The target is a bacterial TfoX N-terminal domain-containing protein.

Target sequence: MPNIEAVWARIQEHESEEFHQIRGKAFHYGMFGGSIALSTTNQQIAKSDFEKALERVPLRNTVPVQDLRGPSYIYAILMDKRIRQNDW

Starting minibinder sequence: MSEAEEREVRKLQRALAFLIGQVKKFLANGEMAEEEAAAIIREYERYKDSRDLEILRELERKYRSIVAIYLPLRALRAALQ

All structures and outcomes described here are computed, and none has been measured in an experiment.

## Design 1: L19F and N29M

In the binder's first helix, Leu19 rests against target Phe32 and Asn29 grazes target Asn42. What do L19F and N29M do to the starting design?

Prediction: Binding is expected to be weaker. Phe19 still meets Phe32, and Met29 only brushes Asn42. The extra bulk finds no new partner, though either change could be responsible. The starting design remains the running best.

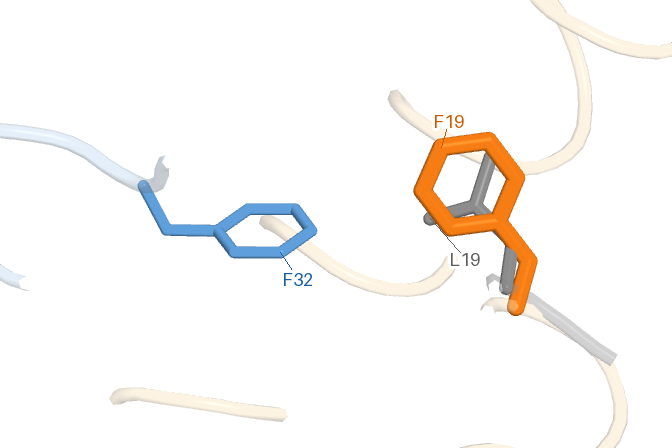
L19F beside target Phe32, with the old side chain in gray, the new one in orange and the target's residues in blue. In every panel, a dashed line is a polar contact in that particular model; only those that persist from model to model count as bonds in the text.

## Design 2: R14F and K25E

Also in helix 1, Arg14 lies against target Ser16, while Lys25 hydrogen-bonds to the backbone of target Leu38 and Thr41. How do R14F and K25E fare?

Prediction: Computed binding is far weaker, and both changes are dropped. No reliable bound arrangement emerges. Glutamate cannot donate hydrogen bonds to backbone carbonyls as lysine can, which may explain part of the loss.

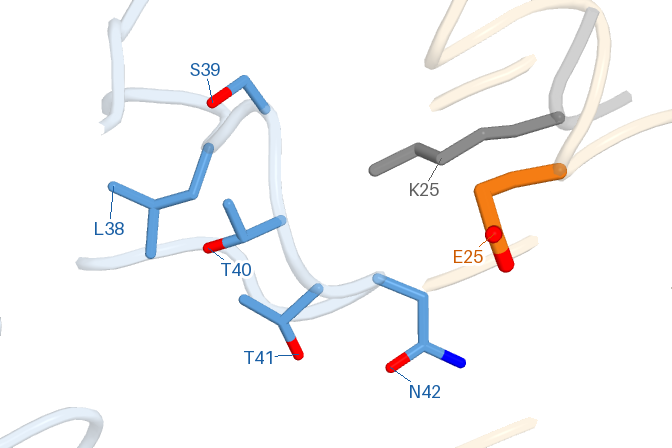
K25E near target Leu38, Ser39, Thr41 and Asn42.

## Design 3: L71Q and R74H

In helix 3, Leu71 contacts target Phe32, Ala37 and Gln44, and Arg74 touches and hydrogen-bonds to target Asn42. What follows from L71Q and R74H?

Prediction: The pair is expected to reduce affinity sharply and is not kept. Gln71 retains only Phe32, His74 touches Asn42 without a hydrogen bond, and binder Gln22 loses its bond to the target's Leu38 backbone. A polar amide probably suits this partly hydrophobic patch poorly, and histidine lacks arginine's reach.

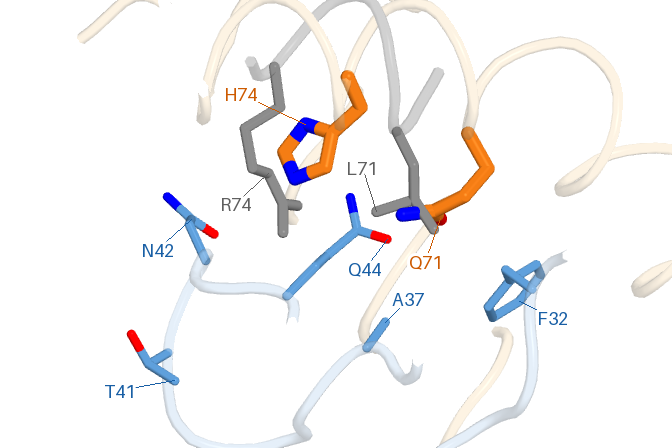
L71Q and R74H with target Phe32, Ala37, Asn42 and Gln44.

## Design 4: A15I and A75Q

Ala15 in helix 1 just reaches target Ser16, and Ala75 in helix 3 has no lasting target contact. What happens with A15I and A75Q?

Prediction: Together they are expected to enhance affinity, making this the running best. Ile15 settles against target Glu15, and Gln75 against target Gln44. Binder Arg14 now hydrogen-bonds to target Ser16, and binder Arg64 gains contact with target Phe32. The longer side chains seem to fill space that alanine leaves empty, though their contributions cannot be separated.

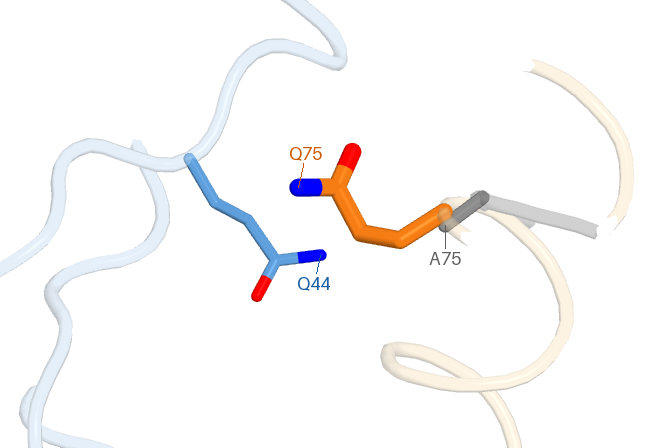
A75Q beside target Gln44.

## Design 5: S2T, R64K and S65A

Arg64 in helix 3 forms a salt bridge with target Glu15, hydrogen-bonds to the target's Met31 backbone and leans on target Phe32. Binder Ser2 and Ser65 make no steady target contact. Do S2T, R64K and S65A matter?

Prediction: Computed binding is essentially unchanged, so Design 4 stays the running best. Lys64 reproduces arginine's contacts, suggesting that either long, positive side chain serves here. Thr2 and Ala65 stay off the interface, while binder Glu60 comes close to the like-charged target Glu15.

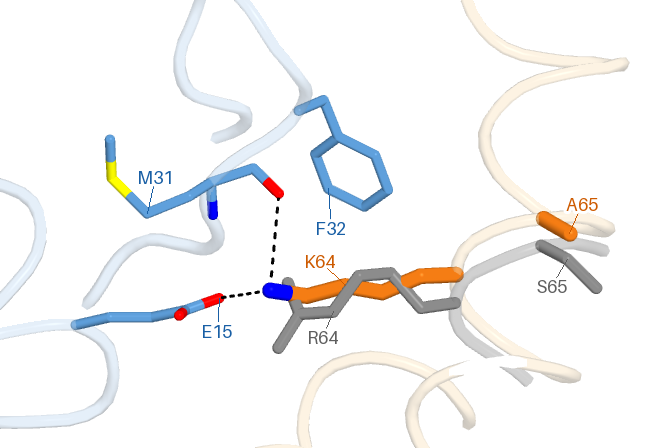
R64K and S65A with target Glu15, Met31 and Phe32.

## Design 6: L19A and A33S

Binder Leu19 touches target Phe32, whereas Ala33 sits in a binder loop off the interface. What is the effect of L19A and A33S?

Prediction: The combination is computed to be unfavorable and is set aside. Ala19 still reaches Phe32, and Ser33 gains no partner. Binder Gln22 and Lys25 lose hydrogen bonds to the target backbone at Leu38 and Ser39, respectively, and binder Arg64 leaves Phe32. The interface may shift a little, but which change causes this is unclear.

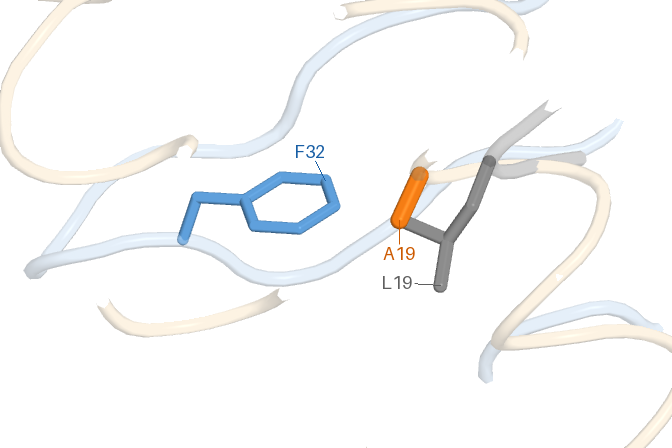
L19A beside target Phe32.

## Design 7: I15K, Q22M and L73E

Binder Ile15 lies against target Glu15, binder Gln22 hydrogen-bonds to the target's Leu38 backbone, and Leu73 in helix 3 has no target partner. How do I15K, Q22M and L73E compare?

Prediction: Predicted binding is weaker, and none is kept. Lys15 forms a salt bridge with target Glu15, and binder Lys11 and Arg14 pair with target Glu13 and Glu17. However, Met22 only skims the target, and binder Phe18 loses target Ala37 and Leu38. The added charge pairs apparently fail to repay the lost packing and hydrogen bonding.

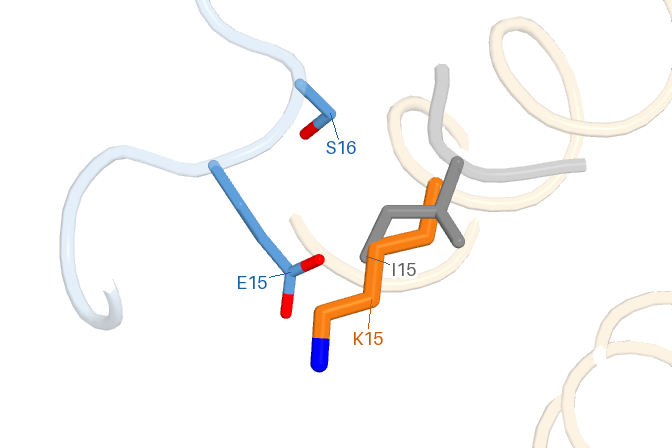
I15K with target Glu15 and Ser16.

## Design 8: L27A and Y63L

Neither Leu27 in helix 1 nor Tyr63 in helix 3 steadily touches the target. Do L27A and Y63L make a difference?

Prediction: The pair is expected to reduce affinity and is dropped. Both positions remain off the interface, but binder Arg64 loses contact with target Phe32. The contacts explain little here; the larger side chains may support the binder's own fold.

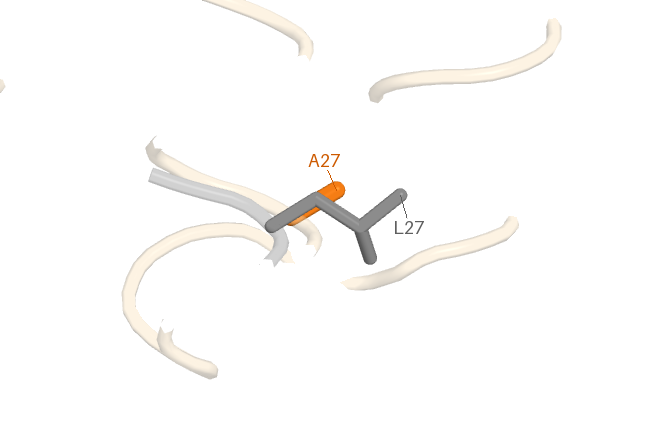
L27A, with no target residue close enough to be drawn.

## Design 9: I15D and R74Y

Binder Ile15 rests on target Glu15, and binder Arg74 on target Asn42. What comes of I15D and R74Y?

Prediction: These changes are computed to be strongly unfavorable, leaving Design 4 the running best. Asp15 hydrogen-bonds to target Ser16 but puts a negative charge beside target Glu15. Binder Lys11 loses its bond to the target's Glu13 backbone, and binder Arg64 leaves target Phe32. Since Tyr74 touches and hydrogen-bonds to Asn42, repulsion at position 15 is the likelier cause.

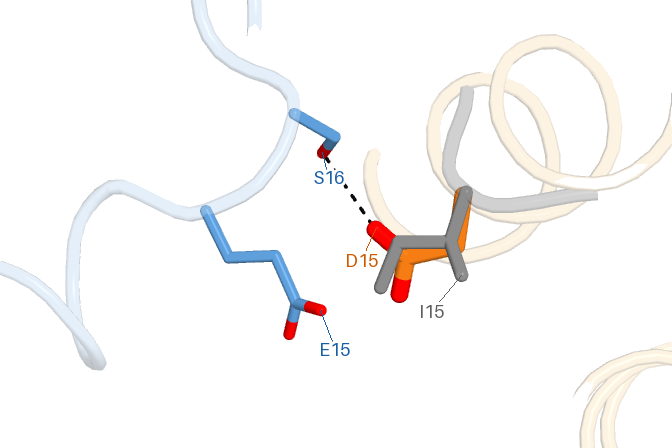
I15D with target Glu15 and Ser16.

## Design 10: L19A, E54D and R64K

Binder Leu19 and Arg64 both touch target Phe32, and Arg64 also bonds to target Glu15 and the Met31 backbone. Glu54 in helix 3 is off the interface. What do L19A, E54D and R64K do together?

Prediction: Predicted binding is stronger, and all three pass into the new running best. Ala19 and Lys64 keep Phe32, and Lys64 holds the salt bridge but not the Met31 bond. Binder Gln22 and Lys25 give up bonds to the target's Leu38 and Ser39 backbone, with Gln22 now against Phe32 and Lys25 hydrogen-bonded to target Asn42. Binder Glu60 again nears target Glu15.

A smaller residue 19 may make room for Gln22. Yet L19A appears in the unfavorable Design 6 and R64K in the neutral Design 5, so the credit belongs to the combination.

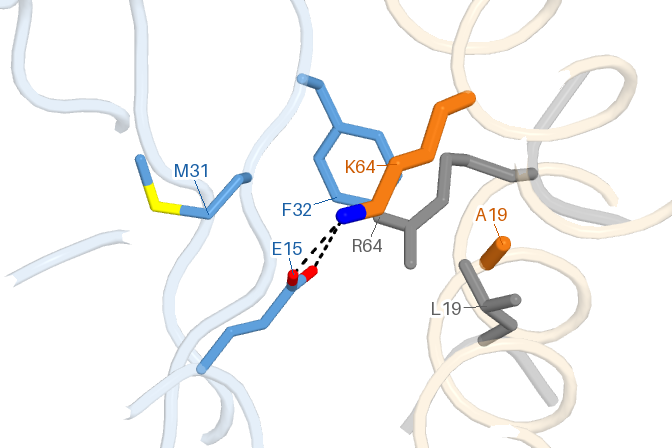
R64K and L19A with target Glu15, Met31 and Phe32.

## Design 11: K11Y and K64Y

Lys11 in helix 1 hydrogen-bonds to the target's Glu13 backbone, while binder Lys64 pairs with target Glu15 and touches target Phe32. How do K11Y and K64Y fare?

Prediction: A steep fall in affinity is expected, so neither is kept. The complex cannot be modelled with confidence. Removing positive charges that face the target's acidic Glu13 and Glu15 is a plausible reason.

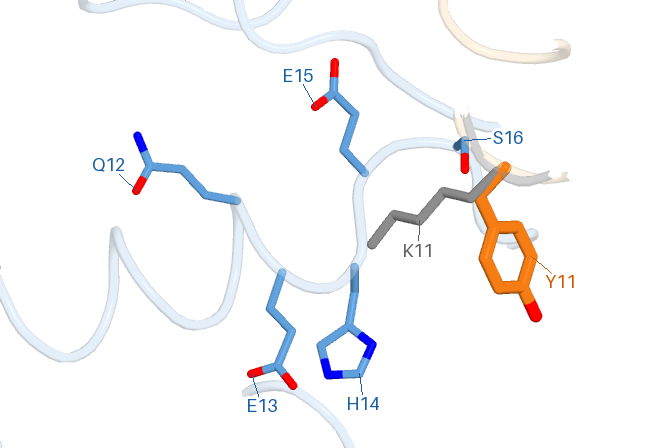
K11Y laid onto the running best's pose, near target Glu13, His14 and Glu15.

## Design 12: A19L and Q75A

Binder Ala19 touches target Phe32, and binder Gln75 lies against target Gln44 and hydrogen-bonds to it. What if A19L and Q75A restore the starting residues?

Prediction: Computed binding is weaker, and Design 10 remains the running best. Ala75 hardly reaches Gln44. Leu19 keeps Phe32, but binder Gln22 loses it, and binder Lys25 trades target Asn42 for the Ser39 backbone. The lost amide hydrogen bond and crowding near Phe32 could both contribute.

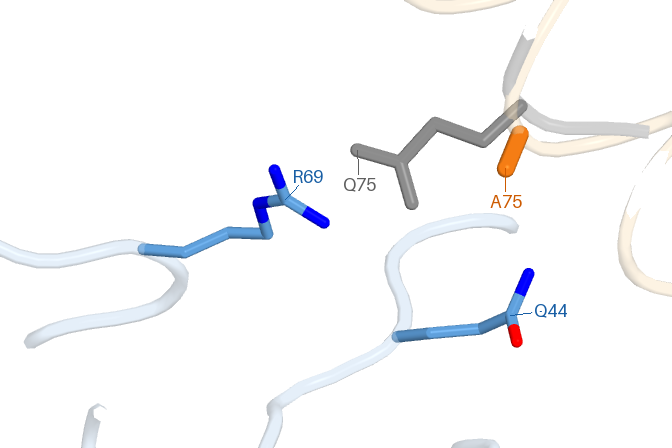
Q75A with target Gln44 and Arg69.

## Design 13: N29D, K62E and Y70G

Asn29 in helix 1, and Lys62 and Tyr70 in helix 3, have no lasting contact with the target. What do N29D, K62E and Y70G bring?

Prediction: The set is computed to be highly unfavorable and is discarded. No dependable binding mode appears, so contacts offer no explanation. Glycine may destabilize helix 3, and the added negative charge may also play a part.

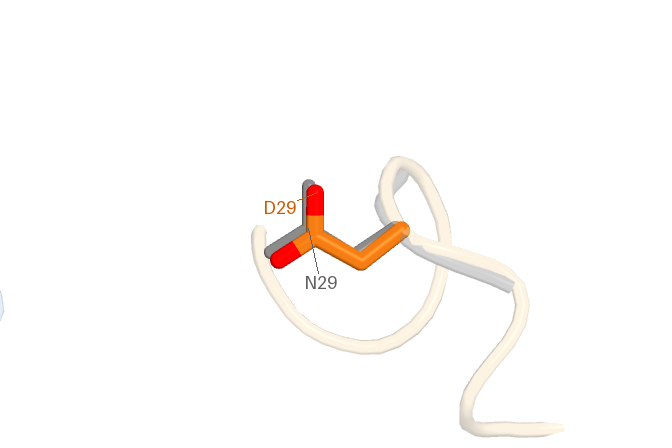
N29D laid onto the running best's pose, with no target residue close enough to be drawn.

## Design 14: I15V and A19E

Binder Ile15 contacts target Glu15, and binder Ala19 contacts target Phe32. What is the result of I15V and A19E?

Prediction: Predicted binding is much weaker, and both are dropped. Val15 and Glu19 keep the same partners, but binder Gln22 leaves Phe32 and binder Gln75 loses its hydrogen bond to target Gln44. A carboxylate against a hydrophobic ring seems costlier than trimming isoleucine, although neither change is tested alone.

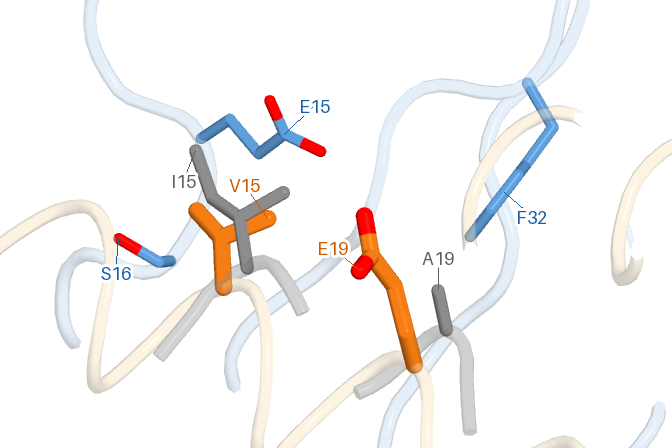
I15V and A19E with target Glu15, Ser16 and Phe32.

## Design 15: A19Q and Q75M

Binder Ala19 sits against target Phe32, while binder Gln75 hydrogen-bonds to target Gln44. How do A19Q and Q75M perform?

Prediction: They are expected to reduce affinity greatly and are not carried forward. Gln19 only grazes Phe32, and Met75 touches Gln44 without a hydrogen bond. Binder Gln22 again leaves Phe32, and binder Arg14 loses its bond to target Ser16. Leucine, glutamate and glutamine at position 19 all coincide with Gln22 losing Phe32, suggesting that space there is tight.

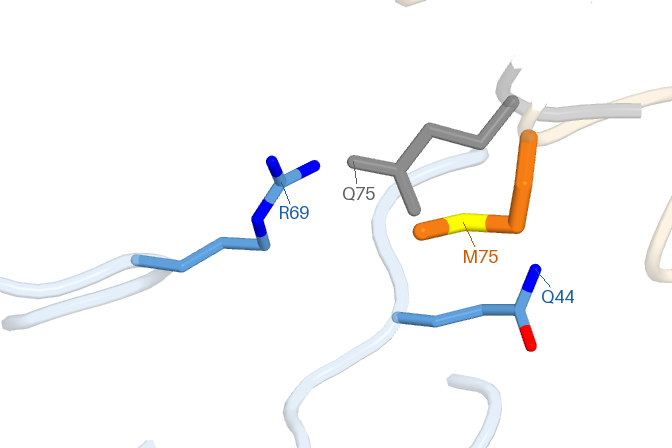
Q75M with target Gln44 and Arg69.

## Design 16: S2T, R42A and E58R

Ser2 near the binder's N-terminus, Arg42 in helix 2 and Glu58 in helix 3 all lack a steady target partner. Do S2T, R42A and E58R alter anything?

Prediction: Expected affinity stays about the same, as does the running best. None of the new residues engages the target, and these positions probably tolerate some variation.

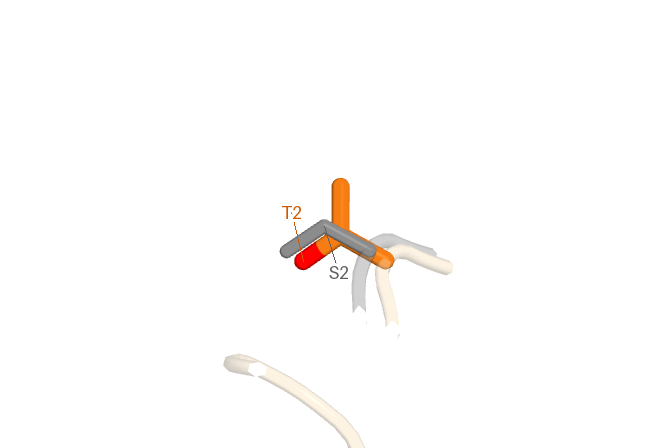
S2T, with no target residue close enough to be drawn.

## Design 17: F18L and Q22Y

Phe18 in helix 1 spreads across target His28, Tyr29, Gly30, Phe32, Ala37, Leu38 and Ser39, and binder Gln22 touches Phe32. What happens with F18L and Q22Y?

Prediction: Computed binding is far weaker, so neither is kept. The binder docks differently: Leu18 retains only Tyr29, Leu38 and Ser39, while Tyr22 moves to target Ser16 and His28. Leucine probably cannot cover this strand surface as a flat ring does, and tyrosine may be too bulky for the original site.

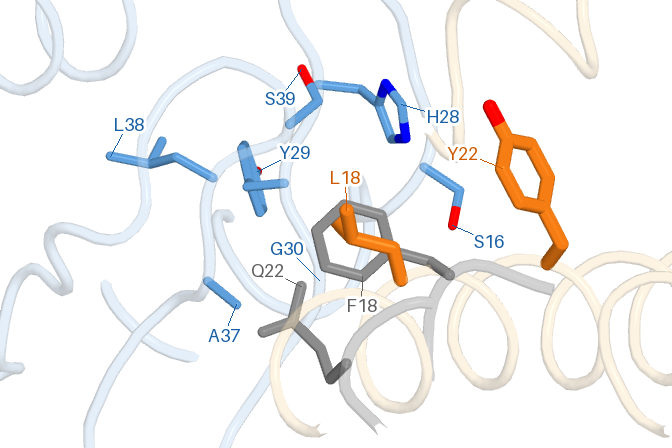
F18L and Q22Y with target Ser16, His28, Tyr29, Leu38 and Ser39.

## Design 18: K64F and V67T

In helix 3, Lys64 and Val67 both touch target Phe32, and Lys64 forms a salt bridge with target Glu15. What follows from K64F and V67T?

Prediction: The pair is computed to be very unfavorable and is dropped, with no trustworthy placement of the binder. As with tyrosine in Design 11, a ring at position 64 cannot form the salt bridge. Threonine also makes a hydrophobic contact more polar, which may add to the cost.

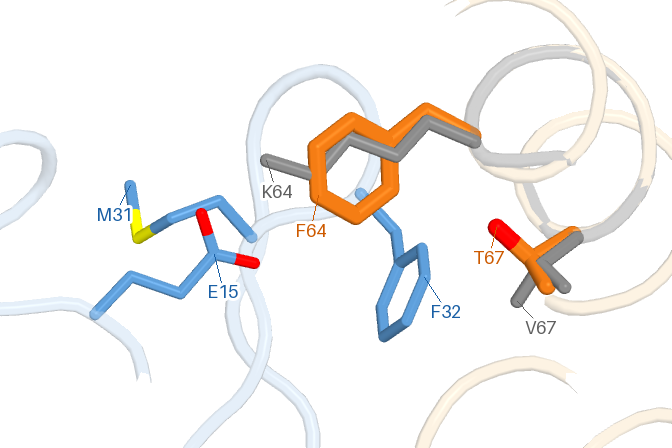
K64F and V67T laid onto the running best's pose, with target Glu15, Met31 and Phe32.

## Design 19: Q22V, V67P and Q75E

Binder Gln22 and Val67 rest on target Phe32, and binder Gln75 hydrogen-bonds to target Gln44. How do Q22V, V67P and Q75E compare?

Prediction: A large loss of affinity is expected, and none is kept. The bound arrangement is too uncertain to interpret. Proline likely disrupts helix 3, though the other changes also alter interface residues.

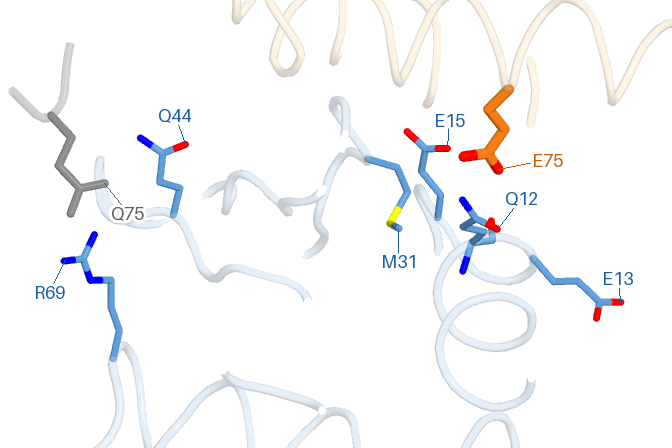
Q75E laid onto the running best's pose, with target residues including Glu15, Met31, Gln44 and Arg69.

## What the predictions favor

Design 10 is the best overall, carrying A15I, L19A, E54D, R64K and A75Q. Its interface is modelled with confidence, and its predicted binding is far stronger than the starting design's.

Final sequence: MSEAEEREVRKLQRILAFAIGQVKKFLANGEMAEEEAAAIIREYERYKDSRDLDILRELERKYKSIVAIYLPLRQLRAALQ

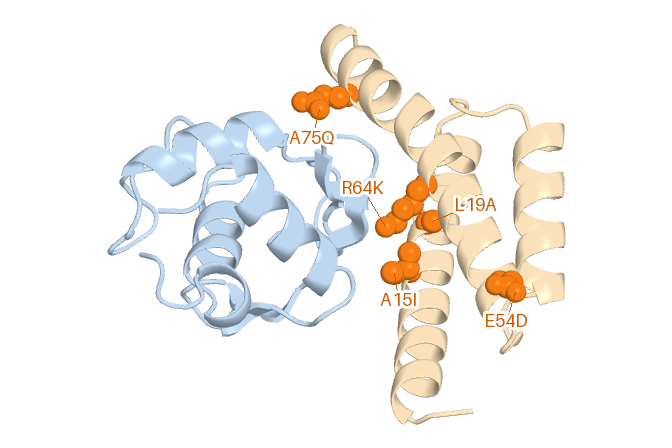
The final complex, with the target in pale blue, the binder in pale orange and side chains that differ from the start as orange spheres.

The predictions favor a binder that surrounds target Phe32 from helices 1 and 3. That means a broad aromatic ring at binder position 18, hydrophobic Val67 and Leu71, and, in the final combination, a small Ala19 beside Gln22. Near the target's acidic Glu13 and Glu15, they favor lysine at binder position 11, lysine or arginine at 64, and isoleucine packing at 15. Hydrogen bonds complete the interface, from binder Arg14, Lys25 and Gln75 to target Ser16, Asn42 and Gln44, respectively.

Because the changes come in groups, these preferences are inferences. The predictions argue against acidic residues at binder positions 15, 19 and 25, aromatic replacements for the positive residues at 11, 14 and 64, and polar side chains at 67 and 71. They also discourage glycine or proline within helix 3, and trimming large residues such as binder Leu27 and Tyr63 merely because they miss the target.